Researcher: The target is a DUF1569 domain-containing protein from Winogradskyella: MKQLDKLQELLSEIEKHIPNFEVQNSKVSKSSIGWHLDHSLKVVNGILGVLDENPNPNKKPLKLLGRLFLFFGYIPRGKGTAPKVVRPPEHILLIDIEQQLDDAKAKANQLHQIAESAMFTHPYFGSLSKKQSIRFIEVHTKHHLKIIDDILNKNPS

The starting minibinder is: SDEEEDEKLEDLKAEIGKEFGPDIKLFKLAMKVLEIVVKGDDETPDDVDFSPEEKETLMAAFKKLLQ

Here is the predicted structure of the unmutated complex.
Amino acid sequence: MKQLDKLQELLSEIEKHIPNFEVQNSKVSKSSIGWHLDHSLKVVNGILGVLDENPNPNKKPLKLLGRLFLFFGYIPRGKGTAPKVVRPPEHILLIDIEQQLDDAKAKANQLHQIAESAMFTHPYFGSLSKKQSIRFIEVHTKHHLKIIDDILNKNPS
Amino acid sequence: SDEEEDEKLEDLKAEIGKEFGPDIKLFKLAMKVLEIVVKGDDETPDDVDFSPEEKETLMAAFKKLLQ
């Protein structure tokens, strides 16, 4: 499954950055690499967990703007769209990142067991199908991995 | 789809006509993208034959028109 391969590749990229979880660069982000890793893994585990809990009959359709953003791979701006449940704690522990990564890998390996009728309701985008939810995970994770790369590679002036 | 989303779609088509009308190829690509995103749940850029330049142009234009 193409989406499974992409998800596994993204989790491998997350894993490569774990040793740098304390690194910060305020010119790029107010948050450390660890924050971005923890936040990304919470989103992966949260969405896959909801999908695994079986079909959501929520009929609120994905809005046209959201469909176009997901098609092109854009994330809407603003932290105000992220639920509190996916917000990293003030003190981010390495063991918590590692455990969340293991959980995400396990859920990814069981992706074929999630019903094709499963849905996830996003606060901004509305109801996402299984395929749209995995696409959102891809777009969201790539967004934070790009920030992590910038934290590592951009020099402060 | 509800009546508000249908009105937004028609407004977007009109704006695409204004933005891309002189460029028939970009207009057809924009309308193809709209067809895909309206039609179904399985939406990816891989389903459209974009050049890299065309993809960037359409992405920038849709972002501008929808914001």
């Amino acid at each position: 499954m193409k989406q499974l391969d992409k998800l596994q590749e993204l989790l491998s990229e997350i894993e490569k950055h774990i040793p740098n979880f304390e690194v910060q660069n305020s010119k790029v982000s107010k948050s450390s690499i660890g924050w971005h890793l923890d936040h990304s893994l919470k989103v992966v585990n949260g969405i896959l967990g909801v999908l695994d809990e079986n079909p959501n009959p929520n009929k609120k359709p994905l809005k046209l703007l959201g469909r176009l953003f997901l098609f092109f791979g854009y994330i809407p701006r603003g932290k105000g769209t992220a639920p509190k449940v996916v917000r990293p704690p003030e003190h981010i522990l390495l063991i918590d990142i590692e455990q969340q990564l293991d959980d995400a890998k396990a859920k990814a390996n069981q992706l074929h067991q999630i019903a094709e009728s499963a849905m996830f309701t996003h606060p901004y985008f509305g109801s996402l199908s299984k395929k749209q939810s995995i696409r959102f995970i891809e777009v969201h994770t790539k967004h934070h991995l790009k920030i992590i790369d910038d934290i590592l590679n951009k020099n402060p002036s | 789809s509800d009546e508000e989303e249908d009105e937004k779609l028609e407004d977007l088509k009109a704006e695409i006509g204004k933005e891309f009308g002189p460029d028939i190829k970009l207009f057809k690509l924009a309308m193809k993208v709209l067809e895909i995103v309206v039609k179904g749940d399985d939406e990816t850029p891989d389903d459209v034959d974009f050049s890299p330049e065309e993809k960037e142009t359409l992405m920038a234009a849709f972002k501008k028109l929808l914001q």

Modeller: All structures and binding outcomes here are computed, not measured.

Researcher: The first round mutates the binder with Gly21Ala/Val38Ala/Pro45Leu. Loop residue Gly21 has no steady contact, Val38 in helix 2 makes a backbone hydrogen bond to target Arg67, and loop residue Pro45 rests on target Phe71. Is predicted binding an improvement or a regression over the start?

Modeller: An improvement, so this becomes the running best. Leu45 contacts target Phe71 and Phe72 and bonds backbone to backbone with Phe71, which binder Phe50 leaves. Ala38 grazes target Arg67, and Ala21 has no steady partner. Leucine plausibly helps, but no mutation is isolated.

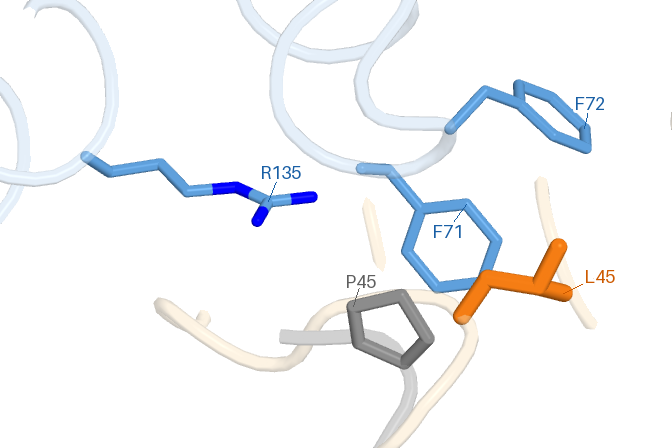
Pro45Leu near target Phe71, Phe72 and Arg135, with the old side chain gray, the new orange and target residues blue. These views use one predicted model apiece and draw its polar contacts as dashes; the discussion ignores those that don't recur across predictions.

Researcher: Binder Val33, in helix 2, and Leu45 both contact target Phe71 and Phe72; loop residue Asp42 meets target Lys131. If I introduce Val33Met/Asp42Leu/Leu45Tyr, does binding go down?

Modeller: Yes, predicted binding drops sharply. No reliable bound arrangement emerges. Larger side chains may crowd the phenylalanines, though the blame cannot be assigned.

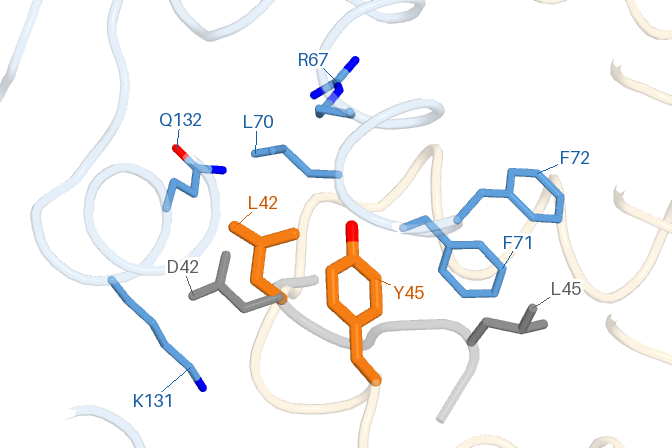
Leu45Tyr and Asp42Leu overlaid on the earlier pose, near target Phe71, Phe72 and Lys131.

Researcher: Would Leu45Glu, replacing the leucine against those phenylalanines, be preferred over the running best?

Modeller: No, the running best is predicted to bind better. Glutamate keeps the same contacts while others shift, with binder Leu58 leaving target Phe72. A charge probably suits this greasy patch poorly.

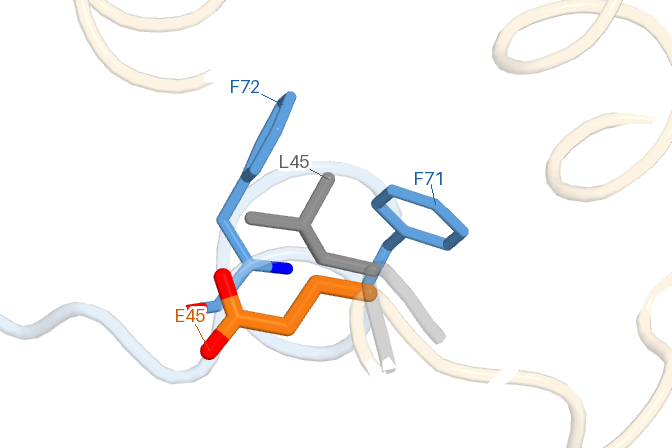
Leu45Glu beside target Phe71 and Phe72.

Researcher: Would Leu45Gln, uncharged at the same spot, outcompete the running best?

Modeller: No, it is expected to lose. Glutamine keeps the contacts and adds a hydrogen bond to target Phe72's backbone, but nonpolar packing seems to matter more.

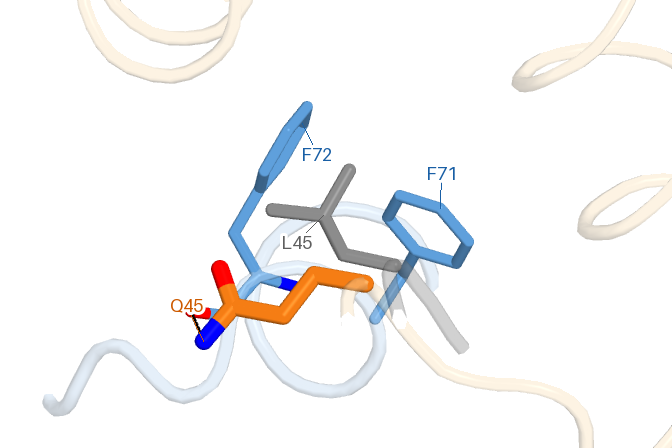
Leu45Gln beside target Phe71 and Phe72.

Researcher: Binder Phe62, in helix 3, lies against target Leu68 and Phe72. What's the predicted effect of Phe62Asp?

Modeller: Negative, strongly so. The binder has no dependable placement, probably because a small charged group replaces a ring nestled among hydrophobic residues.

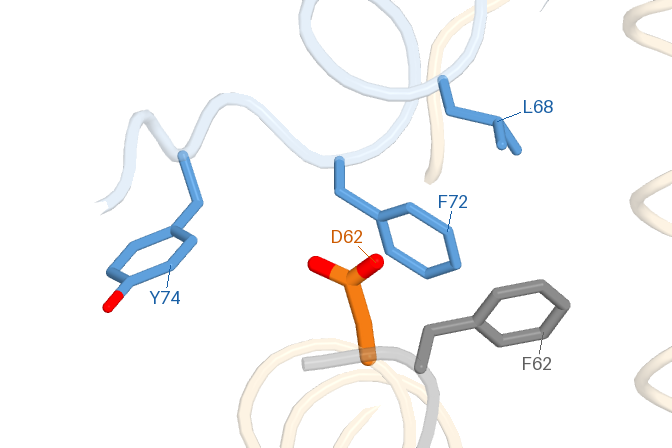
Phe62Asp with target Leu68, Phe72 and Tyr74.

Researcher: Binder Leu58, also in helix 3, contacts target Phe72. Is Leu58His an improvement or a regression?

Modeller: A predicted regression. Histidine still meets Phe72, and binder Met59 and Phe62 even gain contacts, but its polar ring is likely a poorer partner than leucine.

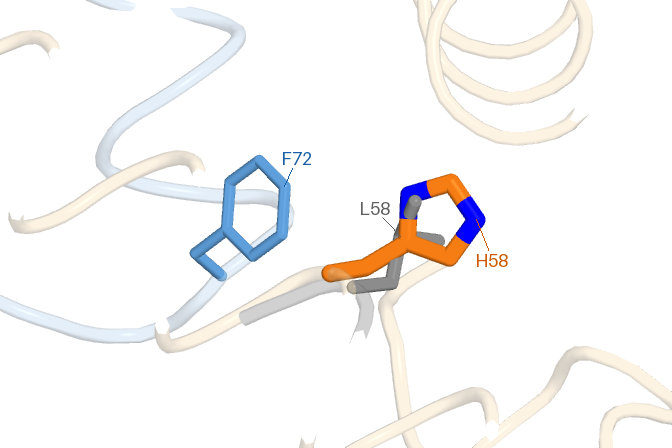
Leu58His beside target Phe72.

Researcher: Binder loop residue Asp41 has no lasting target contact. If I introduce Asp41Gly, does binding go down?

Modeller: No, predicted binding goes up, and the mutation is kept. Gly41 only brushes target Gln132, which hardly explains the gain. Added loop flexibility or removal of the charge might.

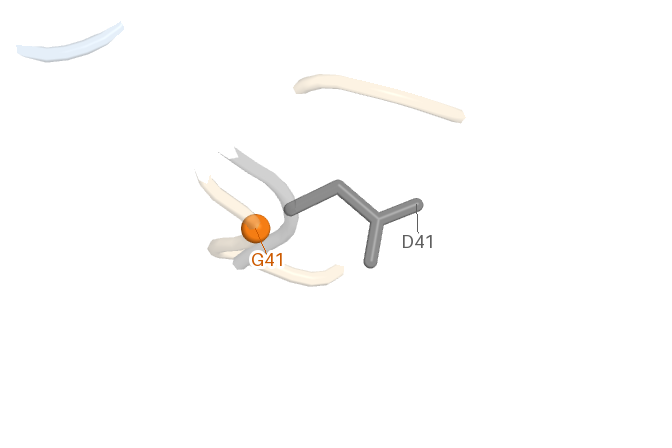
Asp41Gly, with no target residue close enough to draw.

Researcher: Binder Leu66, in helix 3, touches target Phe69. Would Leu66Met be preferred over the running best?

Modeller: Yes, it is predicted to bind better and carries forward. Met66 reaches target Leu65, Phe69 and Pro76. Binder Phe62 gains contacts too, although Leu58 leaves target Phe72. The longer, flexible side chain seems to fit this nonpolar surface better.

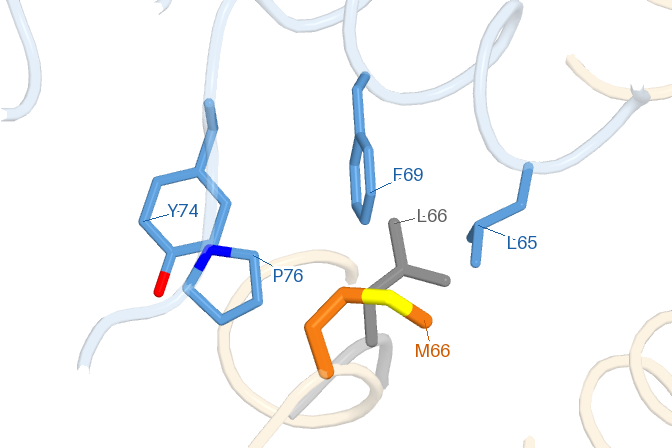
Leu66Met among target Leu65, Phe69, Tyr74 and Pro76.

Researcher: Binder Met59, in the same helix, rests on target Phe72. Would Met59Ile outcompete the running best?

Modeller: No, the prediction is that it loses. Isoleucine only skims Phe72, suggesting that the shorter, branched side chain lacks the reach.

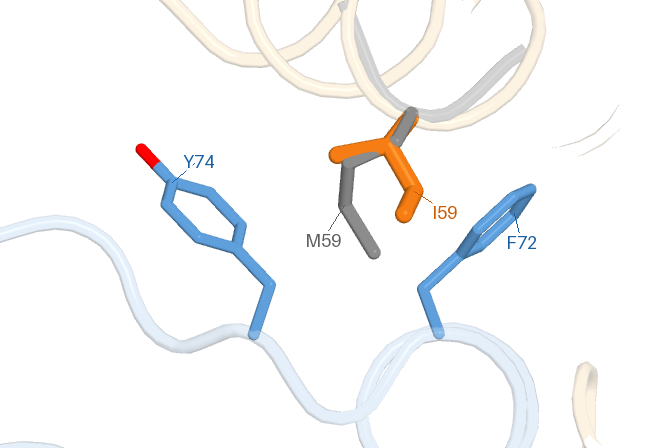
Met59Ile near target Phe72 and Tyr74.

Researcher: Back at binder Leu45, against target Phe71 and Phe72, what's the predicted effect of Leu45Ile?

Modeller: Neutral, so leucine stays. Isoleucine preserves the packing and the backbone hydrogen bond; either aliphatic shape apparently serves.

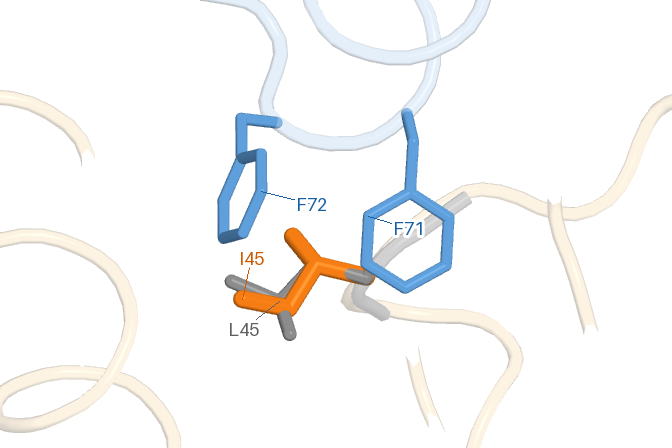
Leu45Ile beside target Phe71 and Phe72.

Researcher: Binder Phe62 now contacts target Leu68, Phe69, Phe72 and Tyr74. Is Phe62Tyr an improvement or a regression?

Modeller: A large predicted regression, with no trustworthy docking. Tyrosine adds only a hydroxyl, so this site may have little tolerance for extra bulk or polarity.

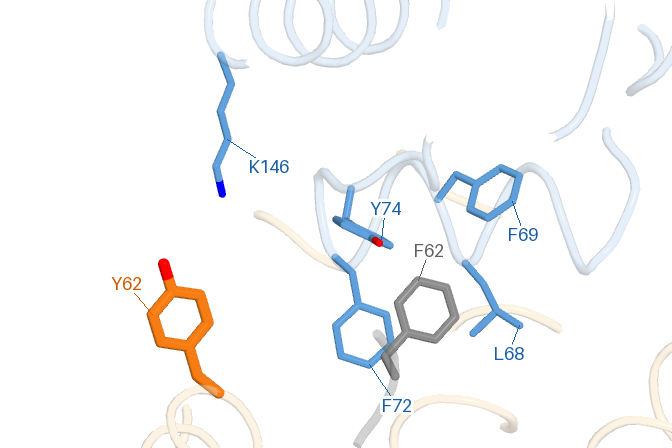
Phe62Tyr overlaid on the earlier pose, among target Leu68, Phe69, Phe72 and Tyr74.

Researcher: Binder loop residue Glu43 grazes target Phe71. If I introduce Glu43Trp, does binding go down?

Modeller: Yes, modelled binding drops. Tryptophan likewise makes only glancing contact, while binder Asp42 gains a salt bridge to target Lys131. These contacts don't explain the loss.

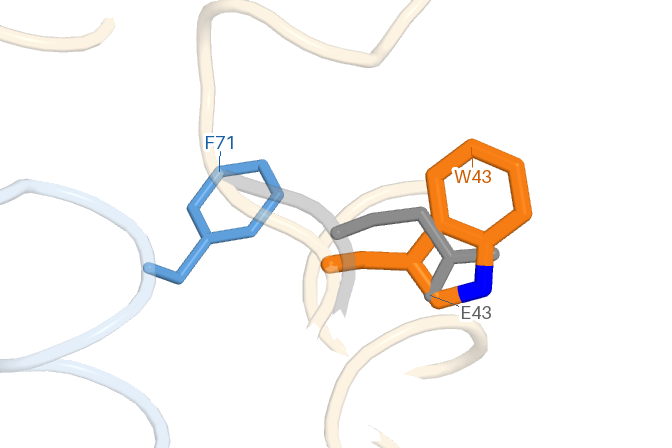
Glu43Trp near target Phe71.

Researcher: Binder Lys8, in helix 1, lightly touches target Tyr124. Would Lys8Gln be preferred for engaging the target?

Modeller: Yes, it binds better in the prediction and becomes the running best. Gln8 lies against target Lys63 and Leu64 and hydrogen-bonds to Leu64's backbone. Binder Glu5 and Asp42 gain salt bridges to target Arg67 and Lys131 respectively, and binder Ala38 gains a backbone hydrogen bond to Arg67. Removing a positive charge near Lys63 may let the helix settle.

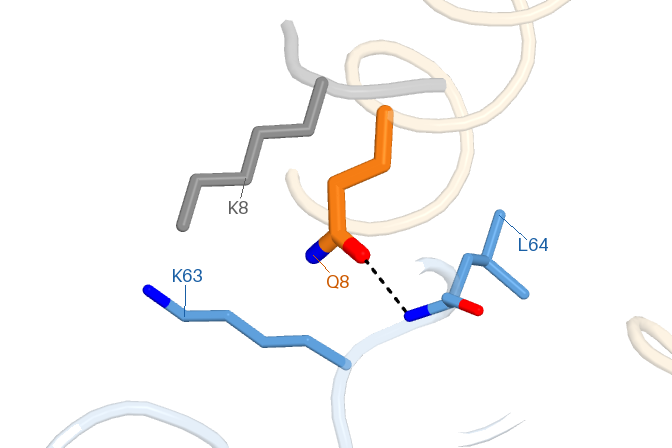
Lys8Gln beside target Lys63 and Leu64, with the old binder overlaid on the new pose.

Researcher: Besides that salt bridge, binder Glu5 in helix 1 contacts target Leu64. Would Glu5Ile outcompete the running best?

Modeller: No, it is expected to lose. Isoleucine merely brushes target Leu62, Leu64 and Arg67. The salt bridges from binder positions 5 and 42 both disappear, which likely accounts for the loss.

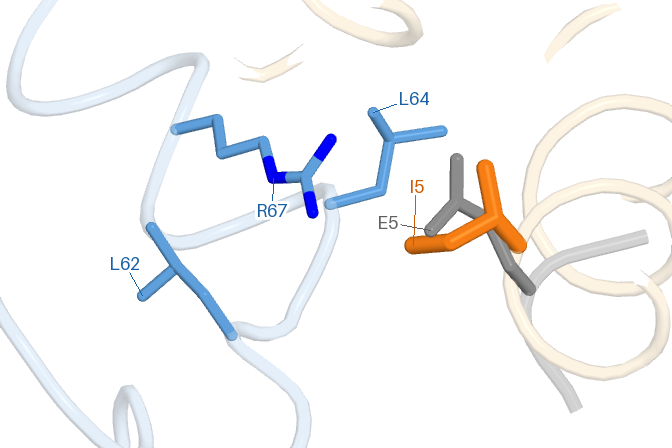
Glu5Ile near target Leu62, Leu64 and Arg67.

Researcher: Binder Val37, in helix 2, sits against target Arg67, Leu68 and Phe71, with a backbone hydrogen bond to Arg67. What's the predicted effect of Val37Tyr?

Modeller: Strongly negative. Tyrosine contacts target Leu64 and Arg67 but gives up Leu68, Phe71 and the hydrogen bond. Binder Glu5, Gln8 and Ala38 also lose contacts, as though the ring wedges the surfaces apart.

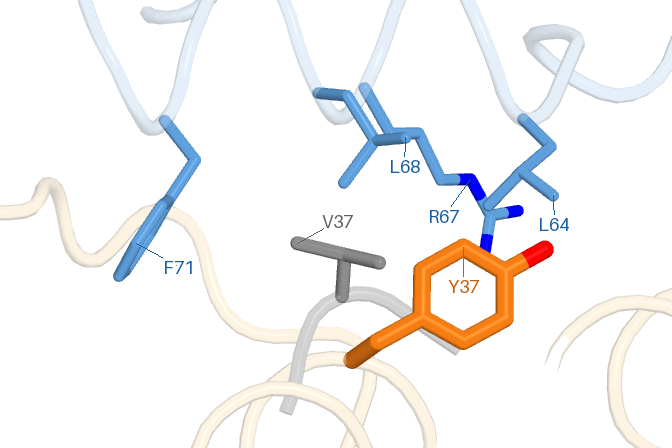
Val37Tyr among target Leu64, Arg67, Leu68 and Phe71.

Researcher: Binder Gln8 meets target Lys63 and Leu64; Leu45 covers target Phe71 and Phe72; Met66 contacts target Leu65, Phe69 and Pro76, with a backbone hydrogen bond to Lys79. Is Gln8Glu/Leu45Ile/Met66Leu an improvement or a regression?

Modeller: A predicted regression. Glu8 adds a hydrogen bond to target Leu65's backbone, and Ile45 keeps its contacts. However, Leu66 loses target Pro76 and Lys79, and binder Phe62 loses target Phe69 and Tyr74. Earlier rounds make Met66Leu a suspect, but Gln8Glu is untested alone.

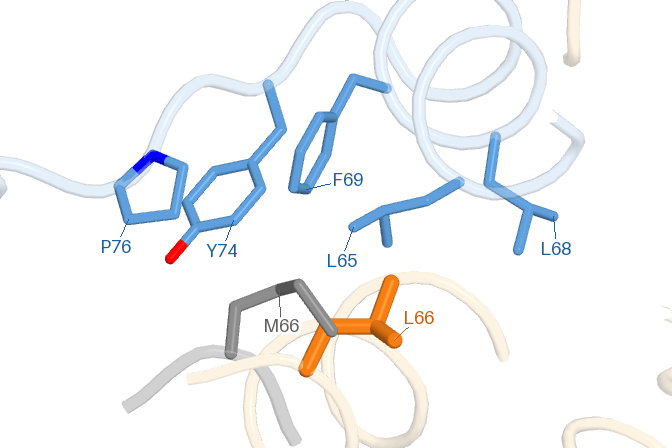
Met66Leu near target Leu65, Phe69, Tyr74 and Pro76.

Researcher: Binder Leu58 again rests on target Phe72 in the running best. If I introduce Leu58Glu, does binding go down?

Modeller: Yes, predicted binding drops steeply. Glutamate still touches Phe72, while binder Gln8 loses target Lys63. As with histidine, polarity seems unwelcome, and burying a full charge probably costs more.

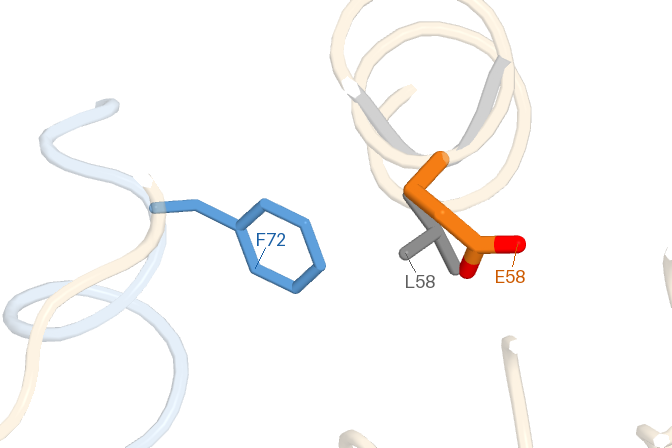
Leu58Glu beside target Phe72.

Researcher: Which design is best overall?

Modeller: The one carrying Lys8Gln/Gly21Ala/Val38Ala/Asp41Gly/Pro45Leu/Leu66Met, with a confidently modelled interface and far better predicted binding than the start: SDEEEDEQLEDLKAEIGKEFAPDIKLFKLAMKVLEIVAKGGDETLDDVDFSPEEKETLMAAFKKLMQ

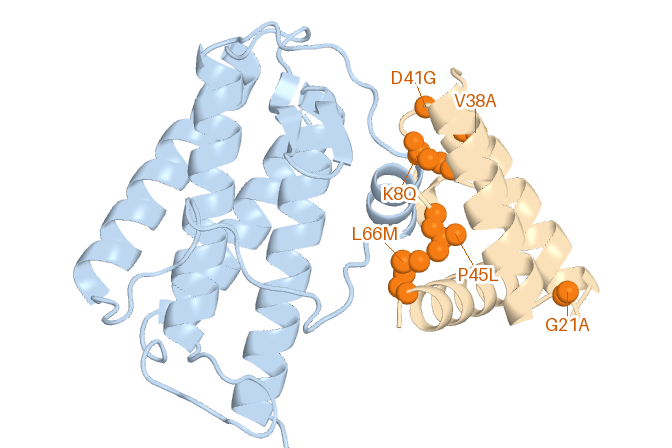
The final complex, with the target pale blue, the binder pale orange and side chains that differ from the start as orange spheres.

Researcher: What does this target want from a binder?

Modeller: The predictions favor close nonpolar packing over target Leu68, Phe69, Phe71 and Phe72. On the binder, that means compact valine at 37, leucine or isoleucine at 45, leucine at 58, phenylalanine at 62, and methionine's reach at 59 and 66. Around that core, they favor glutamate at 5 for target Arg67, glutamine at 8 for target Leu64's backbone, and glycine at 41. They disfavor polar or charged groups at binder positions 45, 58 and 62, even an added hydroxyl at 62, and bulky rings at 37 or 43.